The target is a polymerase beta nucleotidyltransferase domain-containing protein from the Parcubacteria group, possibly just one domain of it: MMILDEVKKRAVPILKNAHVKRASVFGSVARNEMDARDVDLLVEMERPYGLFKFLTLKIDLEDALGRGVDLVEYSMIKPGIREHALRDAVQIV

The starting binder is a nanobody: QVQLVESGGRLVQTGGSLRLSCAASGDTRGIKLTGWFRQAPGKEREFVAAIIVKSGDIYYADSVAGRFTISRDNAKNTVALQMNSLKPEDTAIYYCAAAVPSDNGGTEEYWGQGTQVTVSS

Structure prediction before any mutation:
Amino acid sequence: MMILDEVKKRAVPILKNAHVKRASVFGSVARNEMDARDVDLLVEMERPYGLFKFLTLKIDLEDALGRGVDLVEYSMIKPGIREHALRDAVQIV
Amino acid sequence: QVQLVESGGRLVQTGGSLRLSCAASGDTRGIKLTGWFRQAPGKEREFVAAIIVKSGDIYYADSVAGRFTISRDNAKNTVALQMNSLKPEDTAIYYCAAAVPSDNGGTEEYWGQGTQVTVSS
Repeated sequence: MMILDEVKKRAVPILKNAHVKRASVFGSVARNEMDARDVDLLVEMERPYGLFKFLTLKIDLEDALGRGVDLVEYSMIKPGIREHALRDAVQIV
Repeated sequence: QVQLVESGGRLVQTGGSLRLSCAASGDTRGIKLTGWFRQAPGKEREFVAAIIVKSGDIYYADSVAGRFTISRDNAKNTVALQMNSLKPEDTAIYYCAAAVPSDNGGTEEYWGQGTQVTVSS
């Protein structure tokens, strides 16, 4: 079980090295749920970015956290759903 | 160091098919991500397809989805791009790319020299 403080310690250096403008943890880790298997991260990438850079960041985060990462960029969230996704989010970058 | 060599580019007619191949050599054990990009004359290089080595997850650009298929042979360290239903808009130099961990703790990208694909009307 990975807690929010451990996620922050491991993920923040990687996010900063990738020049991410903002990042938040959301989903089950942000709600402190006991059975979280994946880490949900919402990021605002420095623009312009390509899919290769985005996927490389996802892989680097998964390696650092030792588990799956659901990486979502702000532009991937449908309009009208964005506020719901951010309700429980905890900004870490 | 990783070296990438593309092959298979040639002239084909609209509606035709073509298979590109990319051979990786050197220190290939750390490759995390491999894929294809293309650059048409006067345009910026654009993403075509990628495969995540560990999970096998595959990604395509919208413009090629359903027409192109990426595959990887882990034993031979090759990645292929099967291109079907080719259109003149697919004319470009196609580049193989790989992401590899660097000694500095970051990630380095390696690129091939490119192979020309020309789709005639």

The site is helical, with hydrophobic Leu51, Phe52, Leu55 and Ile59 beside polar Thr56 and acidic Asp60 and Asp63. The nanobody meets it with its framework and its three loops, CDR1 to CDR3. Residues are numbered sequentially along each chain, not by an antibody scheme. All structures and binding outcomes here are computed, with no measurements behind them.

## Round 1: L33F

What does L33F, an aromatic replacement in CDR1, do?

Prediction: It is expected to hurt. Leu33 rests against the target's Phe52 and Ile59, whereas the variant cannot be placed reliably. The ring may fit poorly there despite being hydrophobic.

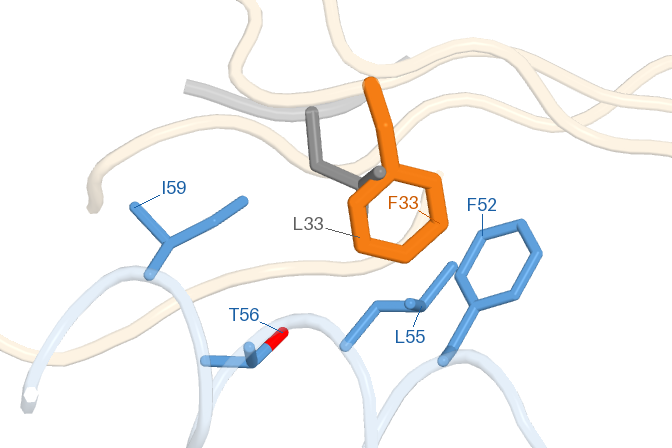
L33F, with the old side chain gray, the new one orange, and target Phe52, Leu55, Thr56 and Ile59 blue. These views use one predicted model apiece and draw its polar contacts as dashes; some don't hold up in repeat predictions, and the text doesn't count them.

## Round 2: I52D

How does the binder respond to I52D in CDR2?

Prediction: It is predicted to bind more weakly. Ile52 contacts the target's Ile59. No dependable pose emerges with aspartate, but a charge is probably a poor partner for that hydrocarbon side chain.

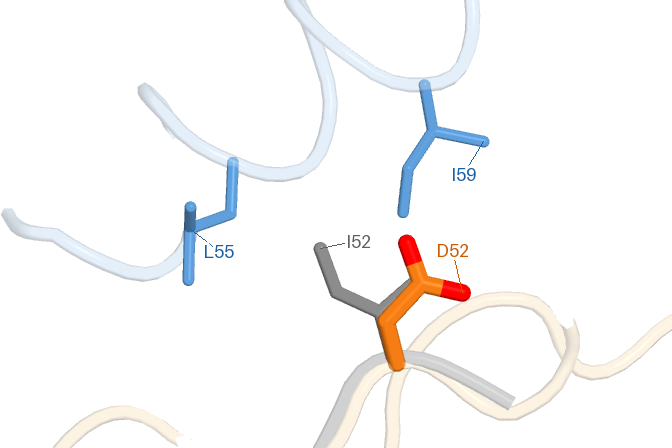
I52D, overlaid on the earlier pose, with target Leu55 and Ile59.

## Round 3: Y59A

What follows when Y59A shortens a CDR2 side chain?

Prediction: The replacement is predicted to destabilize the complex. The binder's Tyr59 lies against target Leu55. Alanine probably cannot cover that surface, though the variant's placement is uncertain.

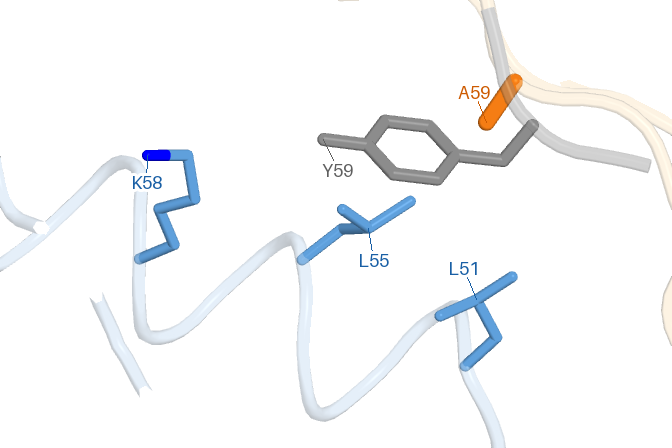
Y59A with target Leu51, Leu55 and Lys58.

## Round 4: L33Y

How does tyrosine fare in CDR1, as L33Y?

Prediction: This variant is predicted to bind far more weakly. It has no trustworthy pose to inspect. A bulky ring with a hydroxyl may be hard to accommodate where leucine meets target Phe52 and Ile59.

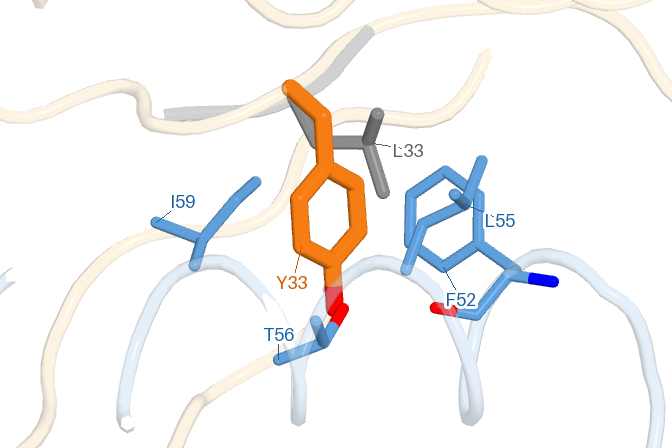
L33Y, overlaid on the earlier pose, with target Phe52, Leu55, Thr56 and Ile59.

## Round 5: E109Q

What happens when E109Q neutralizes a CDR3 charge?

Prediction: Binding is expected to stay about the same. Glutamine leans on the target's Phe52 as glutamate does, suggesting that this contact needs no charge. Glu109 stays.

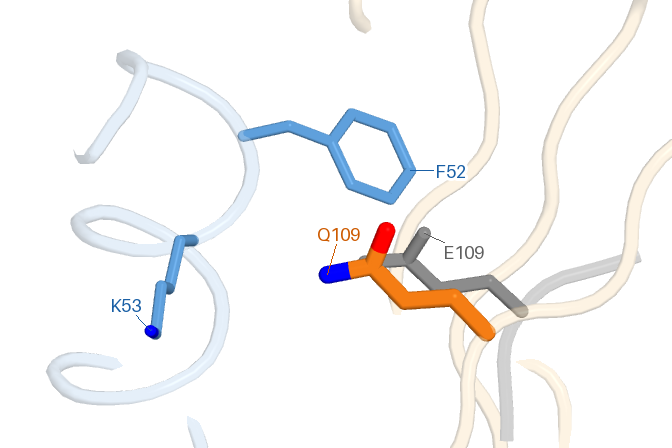
E109Q with target Phe52 and Lys53.

## Round 6: E109D

What about E109D, which keeps the charge on a shorter side chain?

Prediction: Little change in stability is predicted. Aspartate still reaches target Phe52. The binder's Thr107 loses its hydrogen bond to target Asp60, without an evident net cost. The replacement is not kept.

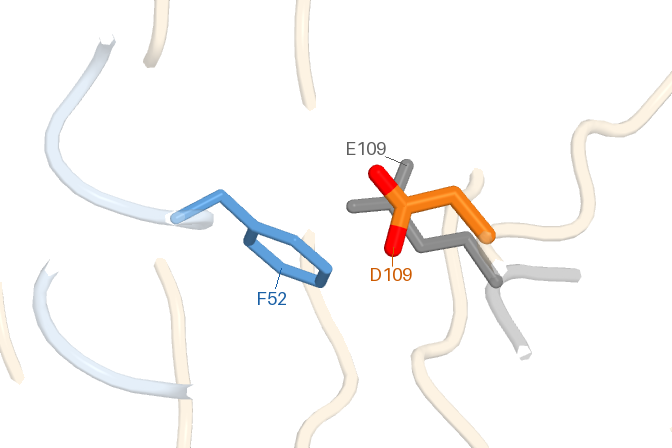
E109D with target Phe52.

## Round 7: L33K

What does a positive charge do in CDR1, through L33K?

Prediction: It is expected to hurt badly. The variant's position on the target is unresolved. Putting lysine in leucine's place against target Phe52 and Ile59 would plausibly bury a charge without a partner.

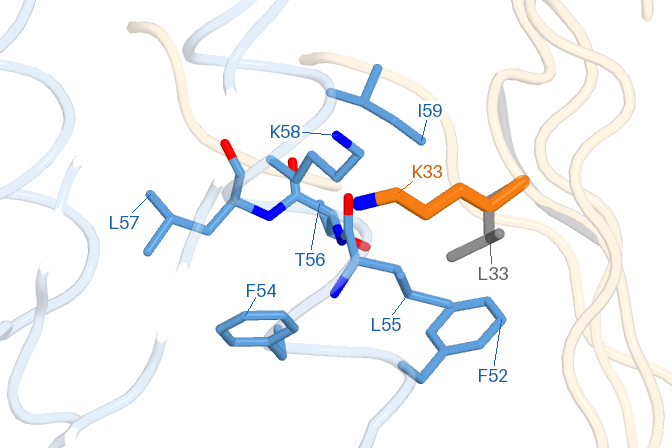
L33K, overlaid on the earlier pose, with target Phe52 and Phe54 through Ile59.

## Round 8: E109T

How does E109T, with its short, branched side chain, compare?

Prediction: Predicted binding is essentially unchanged. Threonine only grazes the target's Phe52, where glutamate makes fuller contact, so that packing seems dispensable. The starting sequence remains the best design so far.

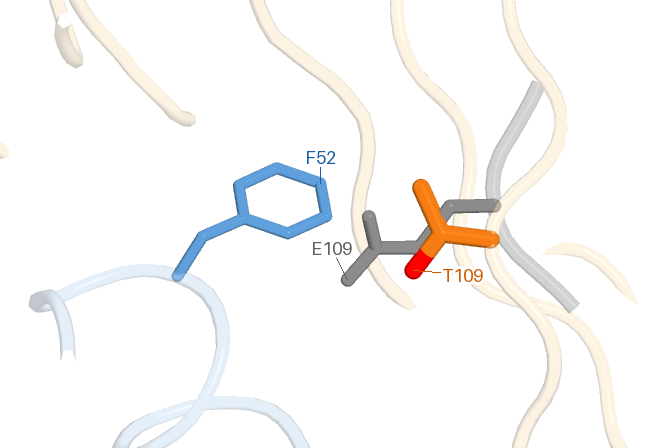
E109T with target Phe52.

## Round 9: T107S

What comes of removing a methyl group from CDR3 with T107S?

Prediction: The replacement is predicted to stabilize the complex greatly. Thr107 sits against target Thr56 and hydrogen-bonds to Asp60. Serine gives up the Thr56 contact but keeps a hydrogen bond to Asp60 and adds a backbone one. Losing the methyl may let the loop settle more favorably against the carboxylate. The Ser107 variant becomes the best design so far.

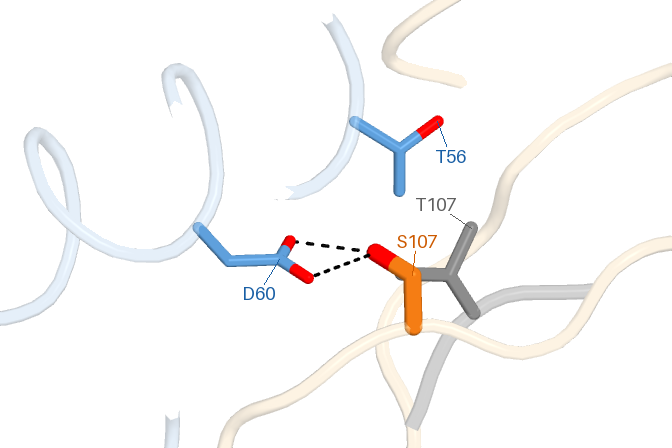
T107S with target Thr56 and Asp60.

## Round 10: T34A

With Ser107 in place, what does T34A do in CDR1?

Prediction: It is expected to make little difference. Threonine and alanine both merely brush target Phe52, so there is probably little contact to lose. Thr34 stays.

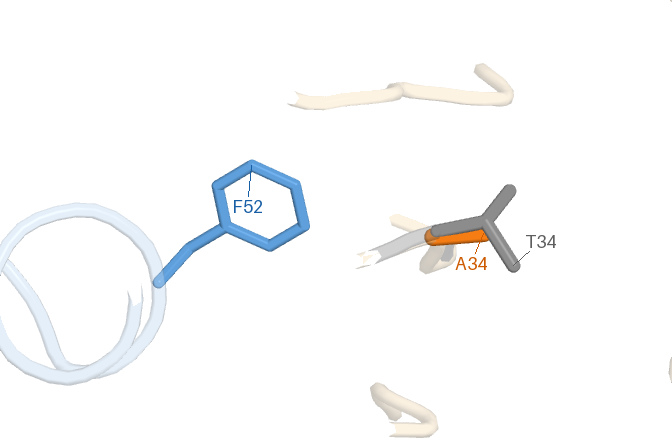
T34A with target Phe52.

## Round 11: L33E

How does a negative charge fare in CDR1, as L33E?

Prediction: The variant is predicted to bind more weakly. In the best design so far, Leu33 nestles among target Phe52, Leu55, Thr56 and Ile59. Glutamate keeps the Phe52 contact and hydrogen-bonds to Thr56's side chain and backbone, but no longer packs against Leu55 or Ile59. Elsewhere, binder Ile52 gains contact with target Leu55, and binder Ala99 with target Phe52. These gains apparently cannot repay the lost packing and the cost of drawing a charge out of water.

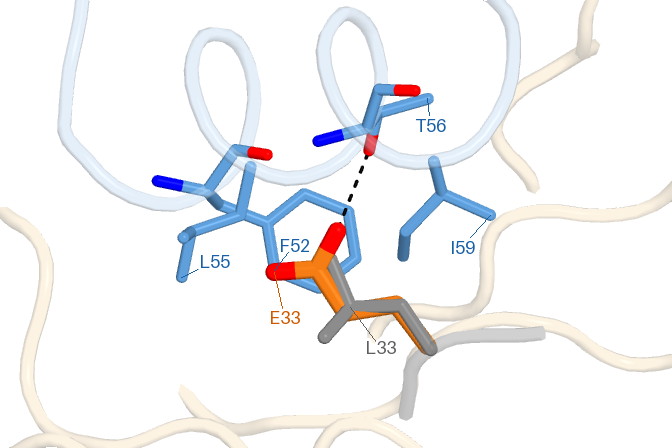
L33E with target Phe52, Leu55, Thr56 and Ile59.

## Round 12: L33W

What happens when L33W brings in the largest side chain?

Prediction: It is predicted to destabilize the complex severely. Tryptophan retains leucine's contacts with target Phe52, Leu55 and Ile59 and hydrogen-bonds to Thr56, but the surrounding interface shifts. Binder Lys32 loses its salt bridge to target Asp63, and binder Tyr59 trades target Leu51 for Lys58. Target Phe52 loses the binder's Ala50 while gaining Ala99 and Trp111. The ring's bulk may be disturbing the fit of its neighbors.

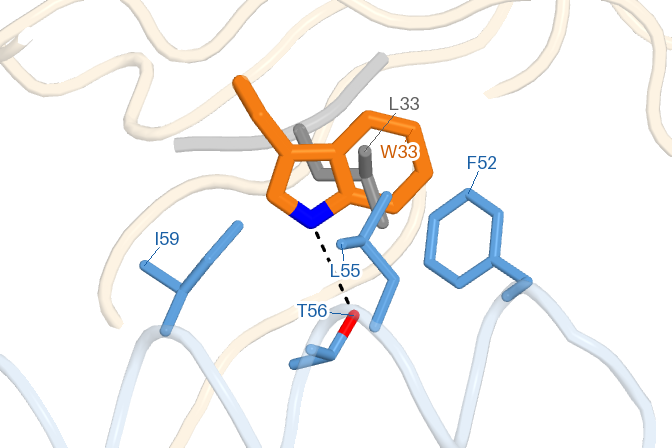
L33W with target Phe52, Leu55, Thr56 and Ile59.

## Round 13: E109T

What does E109T do in the design carrying Ser107?

Prediction: This time the binder is predicted to bind more tightly. Threonine again eases away from target Phe52, and binder Ala99 now gains contact with that ring. The shorter side chain may let this version of CDR3 sit better, though the contacts do not establish why. A replacement that is neutral in round 8 can thus matter in another background. T107S/E109T becomes the best design so far.

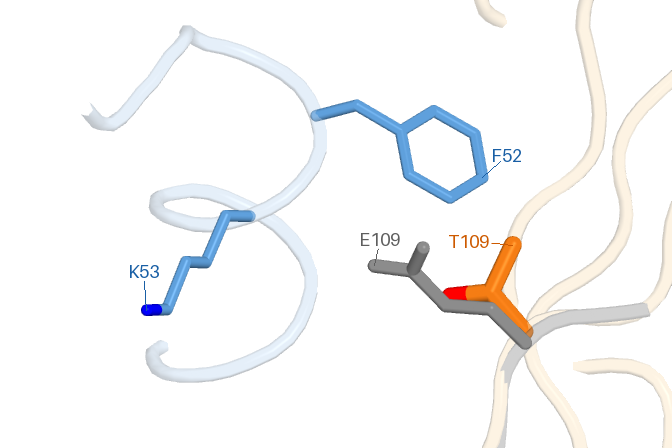
E109T with target Phe52 and Lys53.

## Round 14: G105L

What is the effect of adding a side chain to CDR3 with G105L?

Prediction: Stability is predicted to hold roughly level. Glycine skims target Ile14 and Asp60. Leucine packs against target Pro13, but binder Asn104 loses its hydrogen bond to target Asn17. Gain and loss may cancel, and Gly105 stays.

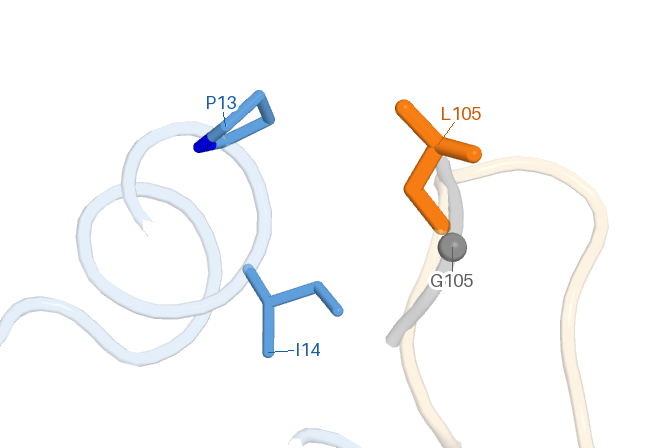
G105L with target Pro13 and Ile14.

## Round 15: A98G

What if A98G removes a side chain from CDR3?

Prediction: No clear change in binding is expected. Both residues make only marginal contact with target Phe52, so alanine's methyl seems to add little there. Ala98 is retained.

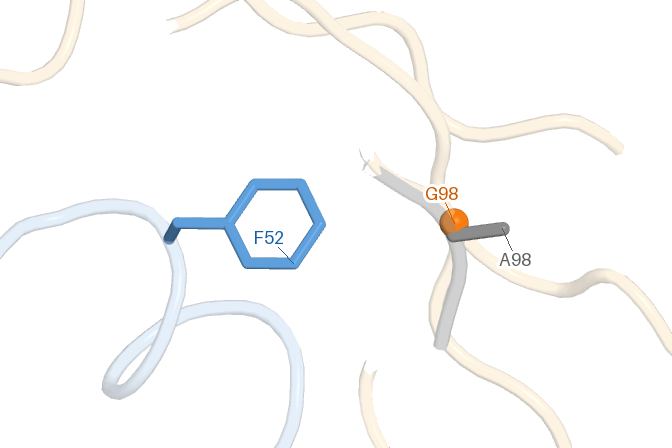
A98G with target Phe52.

## Round 16: T34I

How does T34I, a more hydrophobic choice in CDR1, fare?

Prediction: The variant is predicted to bind about as well. Isoleucine, like threonine and alanine, hardly reaches target Phe52, which suggests a peripheral position. The replacement is not carried forward.

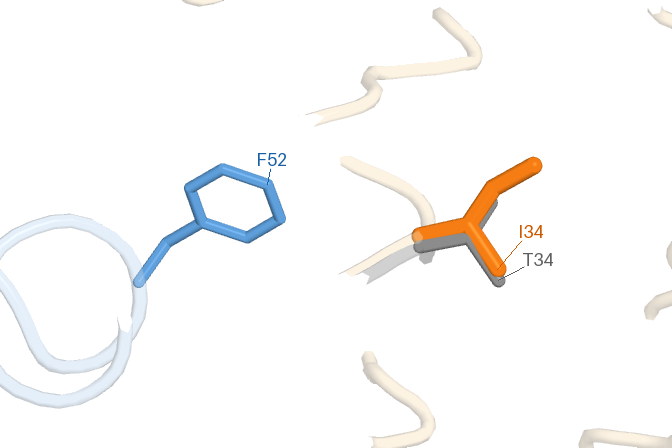
T34I with target Phe52.

## Round 17: Y59L

What happens when Y59L exchanges a CDR2 ring for a branched chain?

Prediction: It is expected to hurt. Leucine contacts target Leu51 and Leu55 just as tyrosine does, so the contacts alone do not explain the result. Since alanine is also disfavored, the broad ring may cover this surface better. Tyr59 stays.

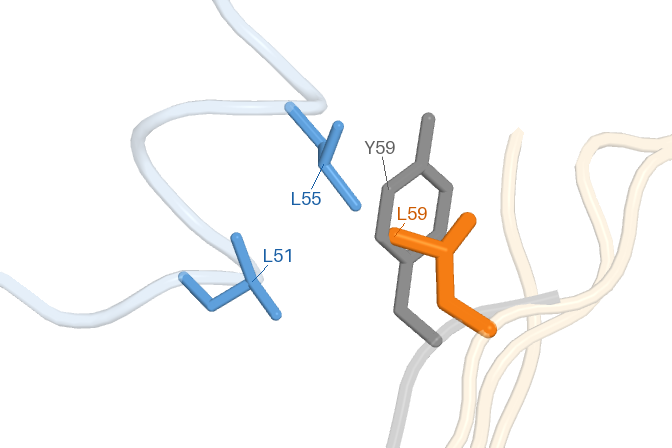
Y59L with target Leu51 and Leu55.

## What the predictions favor

The best design overall carries T107S/E109T: QVQLVESGGRLVQTGGSLRLSCAASGDTRGIKLTGWFRQAPGKEREFVAAIIVKSGDIYYADSVAGRFTISRDNAKNTVALQMNSLKPEDTAIYYCAAAVPSDNGGSETYWGQGTQVTVSS

It is predicted to bind far more tightly than the starting nanobody, with moderate confidence in the modelled interface.

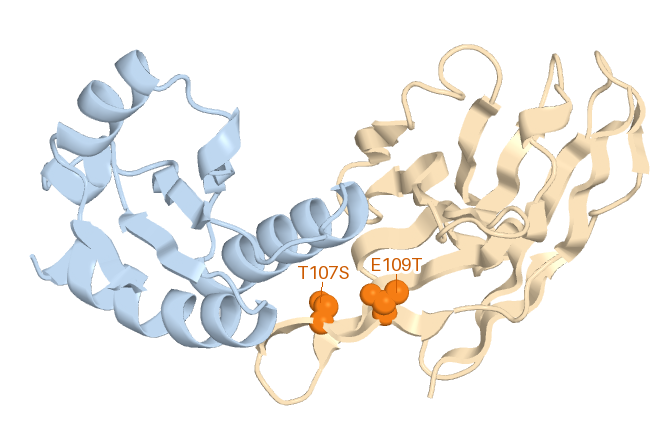
The whole final complex, with the target pale blue, the binder pale orange, and the T107S/E109T side chains as orange spheres.

The predictions favor a closely fitted hydrophobic center. The binder's Leu33, Phe37, Phe47, Ala50, Ala97 and Ala99 surround target Phe52. Of these, only position 33 is varied, and leucine outperforms every aromatic or charged alternative tried. Nearby, the preference is for hydrophobic Ile52 against target Ile59 and aromatic Tyr59 across target Leu51 and Leu55.

At the polar edge, the binder's small Ser107 is favored for hydrogen bonding to target Asp60, and alongside it the short Thr109 is preferred to glutamate. Binder Lys32 forms salt bridges with target Asp60 and Asp63, and binder Asn104 hydrogen-bonds to target Asn17, though neither is tested directly. Binder positions 34, 98 and 105 tolerate the replacements tried without a predicted gain.

The changes to avoid in the binder, as predicted, are rings or charges at position 33, aspartate at 52 and smaller side chains at 59.